Reshaping a minibinder for a bacterial hydrogenase subunit

The surface this binder covers is a stretch of helices and neighboring loops, where leucines, isoleucines and a valine lie among charged side chains. It belongs to a bacterial F420-non-reducing hydrogenase iron-sulfur subunit D domain-containing protein. All structures and outcomes here are computed, and none has been checked by experiment.

The target sequence is: MDIRKRSLALFYCQNVPQSGIKQRQGLEKLYGPSIKLFPLPCSGRLEPLHLLRALEEFADAAYVVTCPEGACRYFEGNLRARKRVELARKIIASIGLEEDRVGIVMNEKERQKSLADFAKELMSRVSGLRPSPVLRPRTGFEDPERKQGDKL

The starting binder, 63 residues long, is: DDRERYRRRVLIYIFEAIFIIAEELEDDDDDDDPDDRRRAKRLFEALVEAARKIIREFRKEDD

A model of the two together, with the target as the first chain:
């Protein structure tokens, strides 16, 4: 069983409750290298290439969290982000990756979740994924103390 | 392994090229040359197939 925690790249609209720099830093301490957090001024500023780069370089999954529908300062921002994430999901599915490695989650109008709530939920979802075949396996990590060149 | 490292970097560029071309193809802006659009569709399909092959190889390594 692979005990390595799955990694998440989490992009989020800065209107998500409790998403200031102190909260981001706290989540980075809590999850360590398993999470990378990317604040956006609005979800319309999401570049889908950033999601794909995260999957290619360091993350088993890349998700974006947006404002509730109709609550975003830029209405087209939520719609644009959804369209772009849907295209990214189609692309990774077409090349043989699980489409659940890319997603969008919209906050609820009447009972909004905090950034920490989303991080917890999404980290739980990501833990159910197989390790990404695109990421370099940690098998390239060699224990330096096992080298046979160590003669005392 | 250096070969695996290069294949992963190639995959990164293929992902990005696929997405850029897909966005261009979904854009209804028709100031493009129709022959250029047909060539872009063929390139898109070739890149998707190349990426699929690479990912299938990576999955065999995980199994």
């Amino acid at each position: 069983m692979d005990i390595r925690k799955r990694s998440l790249a989490l992009f989020y609209c800065q209107n998500v409750p409790q998403s200031g720099i102190k909260q981001r830093q706290g989540l980075e301490k809590l999850y360590g290298p398993s999470i990378k957090l990317f604040p956006l001024p609005c979800s319309g500023r999401l570049e889908p290439l950033h999601l794909l780069r995260a999957l290619e370089e360091f993350a088993d999954a890349a998700y974006v969290v947006t404002c509730p529908e109709g609550a975003c300062r830029y209405f087209e921002g939520n719609l644009r982000a959804r369209k772009r994430v849907e295209l990214a999901r189609k692309i990774i599915a077409s090349i043989g990756l699980e489409e659940d490695r890319v997603g969008i989650v919209m906050n609820e109008k009447e009972r909004q979740k905090s950034l920490a709530d989303f991080a917890k939920e999404l980290m739980s979802r990501v833990s159910g994924l197989r390790p990404s075949p695109v990421l370099r396996p940690r098998t390239g990590f060699e224990d330096p103390e096992r080298k046979q060149g160590d003669k005392l | 392994d250096d070969r695996e490292r290069y294949r992963r970097r190639v995959l990164i560029y293929i992902f990005e090229a696929i997405f850029i071309i897909a966005e261009e193809l979904e854009d209804d802006d028709d100031d493009d040359d129709p022959d250029d659009r047909r060539r872009a569709k063929r390139l898109f399909e070739a890149l998707v197939e190349a990426a699929r092959k690479i990912i299938r190889e990576f999955r065999k390594e995980d199994d």

The binder's first helix lies across target residues including Leu49, Glu56, Leu87 and Ile91, while its second meets target Ser94 to Glu98 and Pro133. Mutations are always in the binder, and each mutant is built from and compared with the current lead, initially the starting design.

What happens when Asp1 goes to Tyr and Asp63 to Trp? The modelled interface is essentially unchanged, and the starting design stays. Neither end of the binder touches the target consistently, before or after, so the new rings have no steady partner.

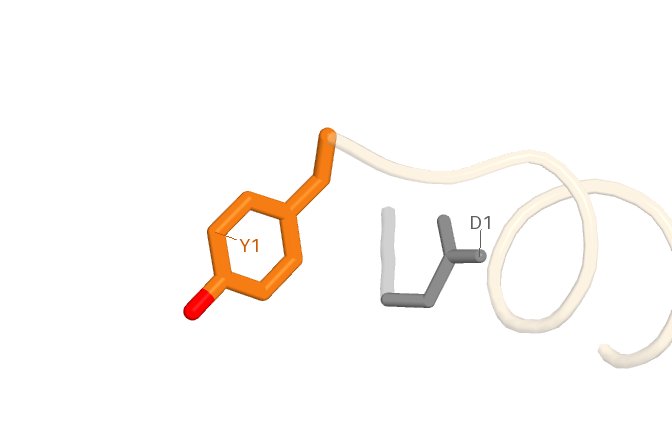
Asp1 to Tyr, with the old binder laid onto the new pose and no target residue near enough to draw; close-ups show old side chains in gray, new ones in orange and target residues in blue. Dashes in these pictures mark polar contacts in a single prediction; the text goes by what most predictions agree on, which may be fewer bonds.

What about Ile12 to Phe with Ile55 to Leu? The modelled interface improves greatly, making this mutant the current lead. Ile12 touched only target Glu56, whereas the phenyl ring also reaches target Leu52, Leu55 and Val134, plausibly burying more nonpolar surface. On the second helix, the new leucine keeps target Ile95 and Leu97 and adds Gly96. Either mutation, or both, could account for the gain.

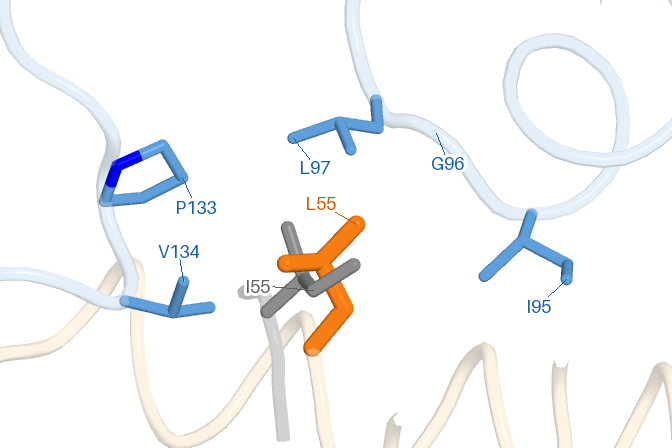
Ile55 to Leu, beside target Ile95, Gly96, Leu97, Pro133 and Val134.

How does Arg8 to Met with Phe12 to Tyr fare? It is far inferior by the score, with no reliable binding arrangement predicted. Arg8 had hydrogen bonded to the backbone of target Glu56 and Val134, which methionine's side chain cannot do. Tyrosine brings a hydroxyl to a largely nonpolar site. Either could be responsible.

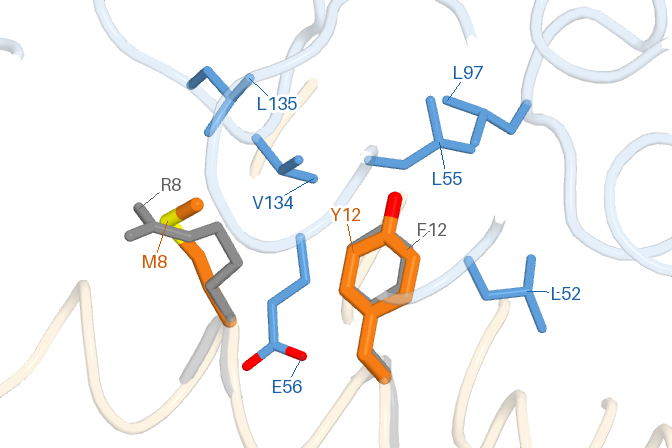
Arg8 to Met and Phe12 to Tyr, laid onto the earlier pose, with target Leu52, Leu55, Glu56 and Val134.

What comes of Glu4 to Arg, Ala51 to Gly and Phe58 to Leu? The score is about level, so the current lead stays. Position 4 trades contact with target Arg136 for Pro137 and hydrogen bonds to the Pro133 and Leu135 backbone. Gly51 only grazes target Ile95, which alanine rested against, while Leu58 retains target Val134. Gains and losses may cancel.

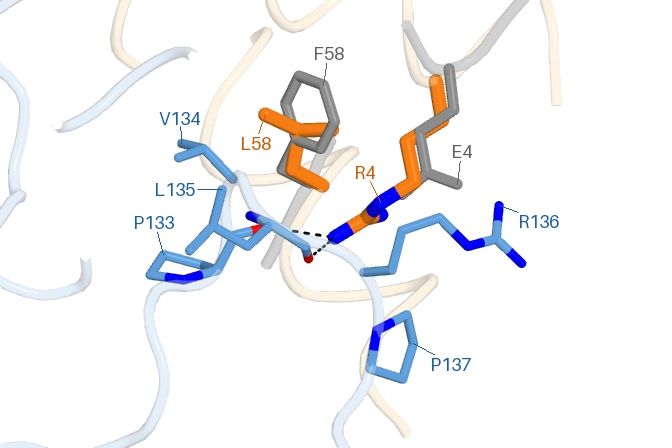
Glu4 to Arg and Phe58 to Leu, along the target loop from Pro133 to Pro137.

Suppose Arg8 goes to Glu and Glu23 to Trp? This is computed to be strongly unfavorable, and no dependable pose emerges. Glutamate cannot donate the hydrogen bonds Arg8 made, and it puts negative charge near target Glu56. Tryptophan cannot keep the salt bridge from Glu23 to target Arg84. Both losses are plausible causes.

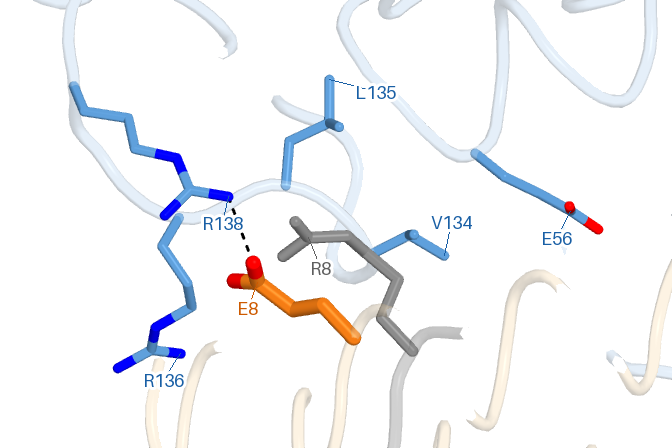
Arg8 to Glu, with target Glu56, Val134, Leu135, Arg136 and Arg138.

What is the effect of Glu16 to Gln and Glu26 to Val? The modelled interface holds steady, and neither is adopted. Gln16 still touches target Leu49, shedding both a salt bridge to Arg53 and a like-charge encounter with Glu56, which may offset each other. Position 26 loses target Leu87, while binder Arg9 gains a salt bridge to target Glu56.

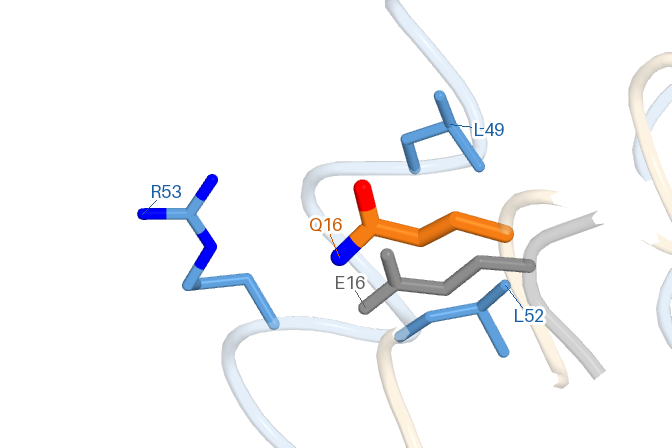
Glu16 to Gln, near target Leu49, Leu52 and Arg53.

And Ala51 to Pro with Leu55 to Phe? The modelled interface deteriorates sharply, leaving the binder's placement uncertain. Both original residues rested on target Ile95. Proline probably disrupts the second helix, and a rigid ring may not fit where leucine met target Gly96 and Leu97.

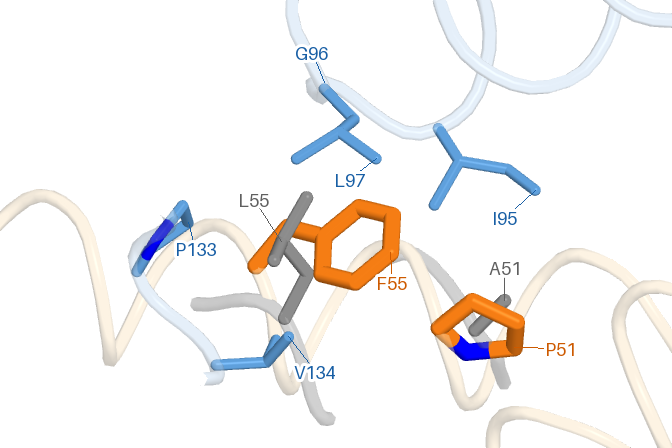
Ala51 to Pro and Leu55 to Phe, laid onto the earlier pose, with target Ile95, Gly96 and Leu97.

Where do Phe12 to Arg and Phe19 to Trp lead? To a mutant far inferior by the score. Arg12 keeps only target Glu56, giving up Leu52, Leu55 and Val134. Trp19 retains most of the old ring's partners, exchanging target Arg84 for Leu52. The contacts point toward lost nonpolar packing at position 12, though tryptophan's bulk may also matter.

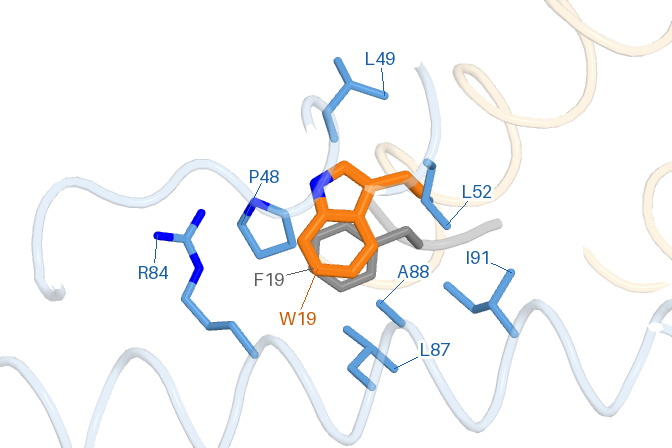
Phe19 to Trp, among target Pro48, Leu49, Leu52, Arg84, Leu87, Ala88 and Ile91.

How do Phe19 to Val and Ala51 to Gly compare? The pair is computed to be unfavorable. Valine reaches target Pro48 and Leu49 but falls short of Arg84, Leu87, Ala88 and Ile91. Gly51 again scarcely meets target Ile95, but it appeared earlier in a neutral mutant, so the smaller residue at 19 is the likelier cause.

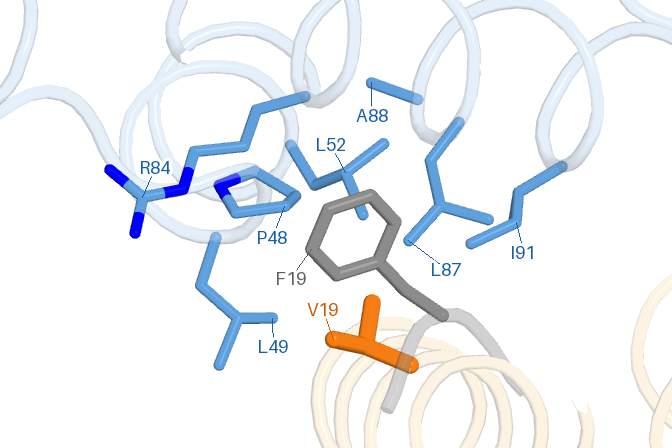
Phe19 to Val, among target Pro48, Leu49, Leu52, Arg84, Leu87, Ala88 and Ile91.

What follows from Asp1 to Ser, Glu4 to Arg and Ala22 to Gly? The mutant is superior by the score and becomes the current lead. Position 1 remains free of steady contact, position 4 shifts from target Arg136 to Pro137, and position 22 nearly loses target Leu87. Binder Phe58 picks up target Pro133. These contacts do not clearly explain the gain, and Arg4 also featured in a neutral mutant.

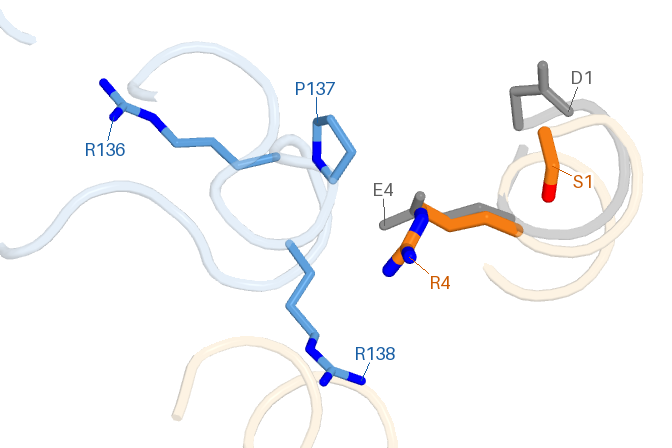
Asp1 to Ser and Glu4 to Arg, with target Arg136, Pro137 and Arg138.

What if Phe12 goes to Tyr, Val48 to Ser and Ala51 to Met? The combination is computed to be highly unfavorable and yields no trustworthy pose. Val48 only brushed target Ser94 and Ile95, and methionine may crowd Ile95 where alanine fitted. Tyr12 has now appeared twice with this result, suggesting that its hydroxyl is poorly accommodated, although it is never tested alone.

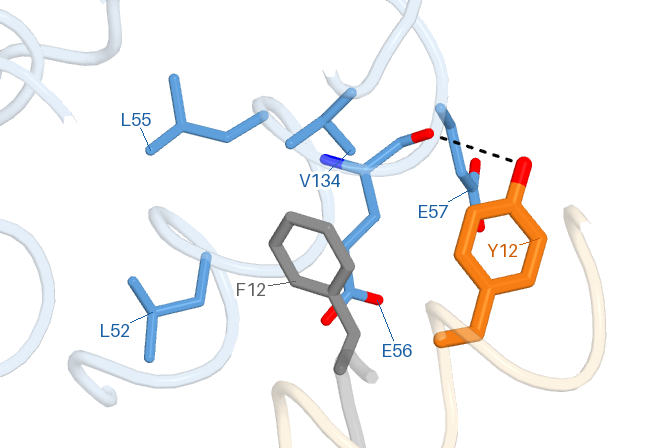
Phe12 to Tyr, with target Leu52, Leu55, Glu56, Glu57 and Val134.

How does the binder respond to Phe58 to Val and Arg59 to Trp? The modelled interface deteriorates markedly. Val58 keeps target Pro133 but loses Val134. Trp59 lies against target Arg130 and Pro133, forfeiting arginine's hydrogen bond to the Gly96 backbone and salt bridge to Glu98. Binder Arg8 also loses backbone hydrogen bonds, so the added ring apparently cannot compensate for several missing polar links.

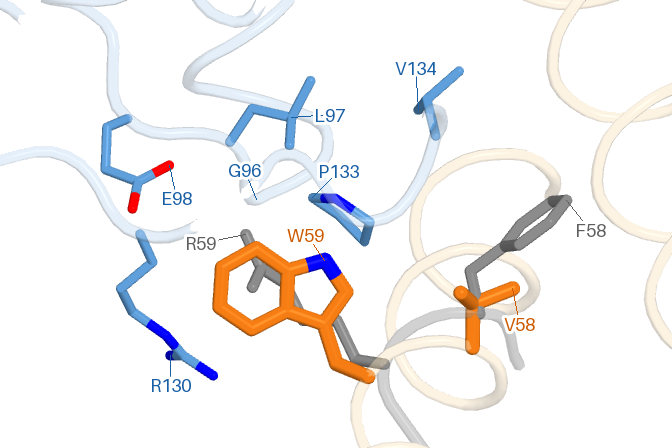
Phe58 to Val and Arg59 to Trp, with target Gly96, Glu98, Arg130, Pro133 and Val134.

What about Glu23 to Gly with Leu55 to Ile? By the score, this is much inferior. Glycine removes the salt bridge to target Arg84 and may loosen the first helix. Isoleucine, branched closer to the backbone, keeps target Leu97 but loses Ile95 and Gly96. Binder Phe12 also slips off its nonpolar partners, hinting at a wider shift.

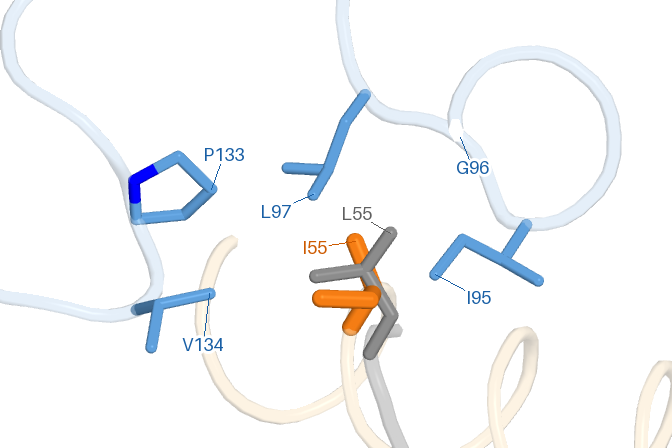
Leu55 to Ile, beside target Ile95, Gly96, Leu97, Pro133 and Val134.

How do Phe15 to Leu and Asp62 to Asn turn out? They are computed to be favorable, and both enter the current lead. Leu15 preserves contact with target Ile95 using a smaller side chain. Asp62 hardly reached the target, whereas Asn62 touches target Arg136 and hydrogen bonds to the Pro133 backbone. An amide can donate to a carbonyl as aspartate cannot, which may help, but the two contributions are not separated.

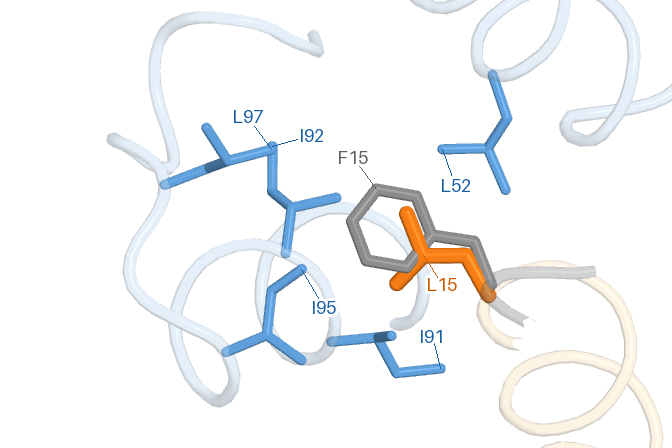
Phe15 to Leu, with target Leu52, Ile91, Ile92, Ile95 and Leu97.

What do Glu23 to Met and Glu26 to Pro do? The modelled interface deteriorates. Met23 still lies against target Arg84 and Leu87 but forms no salt bridge. Pro26 loses target Leu87, as valine did in a neutral mutant, so the missing charge or proline's strain on the helix seems more important.

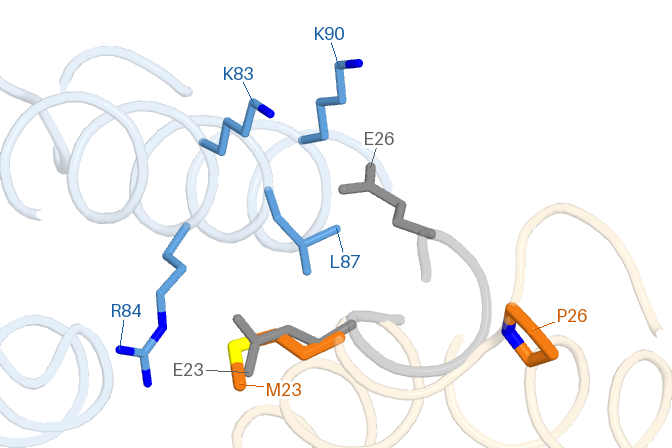
Glu23 to Met and Glu26 to Pro, near target Lys83, Arg84, Leu87 and Lys90.

And Leu11 to Ile with Leu55 to Ala? This mutant is computed to be very unfavorable. Position 11 is marginal to the interface either way. Ala55 merely skims target Ile95, where leucine covered Ile95, Gly96, Leu97 and Pro133. Binder Val48, Ala51 and Arg59 lose contacts too, suggesting that the leucine helps seat the second helix.

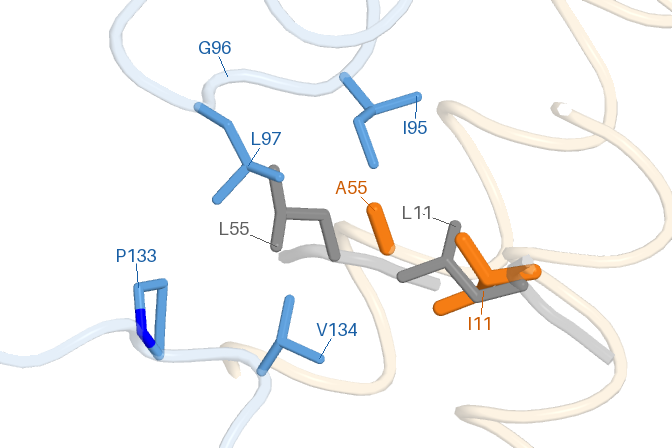
Leu11 to Ile and Leu55 to Ala, with target Ile95, Gly96, Leu97, Pro133 and Val134.

What results from Phe12 to His and Ala51 to Phe? The modelled interface deteriorates substantially. Histidine hydrogen bonds to target Arg53 and Glu56 but abandons Leu52, Leu55 and Val134. Phe51, despite its size, touches only target Ile95, as alanine did. Polar bonds seem a poor exchange for nonpolar packing at 12, though crowding at 51 remains possible.

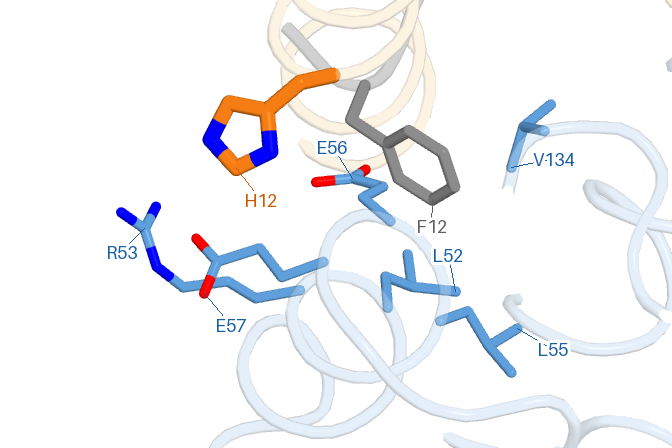
Phe12 to His, with target Leu52, Arg53, Leu55, Glu56, Glu57 and Val134.

The best design overall carries Ser1, Arg4, Phe12, Leu15, Gly22, Leu55 and Asn62. It is far superior to the start by the score, with a confidently predicted interface.

Its sequence is: SDRRRYRRRVLFYILEAIFIIGEELEDDDDDDDPDDRRRAKRLFEALVEAARKILREFRKEND

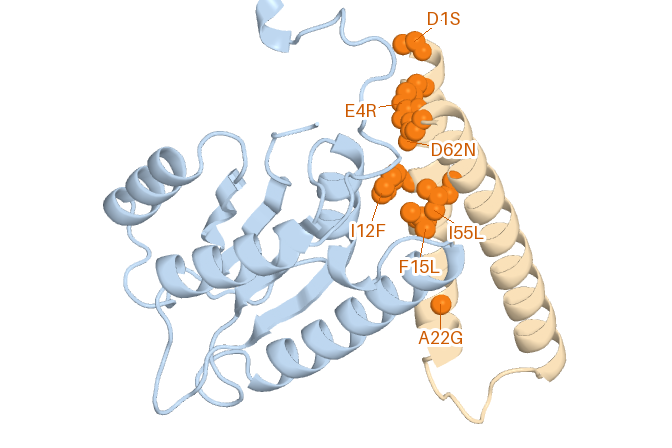
The whole final complex, with the target pale blue, the binder pale orange and side chains that differ from the start as orange spheres.

So what does this target want? The predictions favor three nonpolar binder anchors: phenylalanine at 12 against target Leu52, Leu55 and Val134, phenylalanine at 19 between target Leu49, Leu87 and Ile91, and leucine at 55 over target Ile95 to Leu97. Leucine suffices at 15, and small residues suit 51. Around these, the predictions favor binder Arg8, Arg59 and Asn62 hydrogen bonding to the target backbone, and binder Glu23 pairing with target Arg84.

They argue against polar or charged residues at 12, a small residue at 19, shrinking or reshaping the leucine at 55, proline within the helices, and removing the charges at 8, 23 or 59. Aromatic rings at the chain ends bring no predicted benefit. Because mutations always came in groups, each preference remains an inference.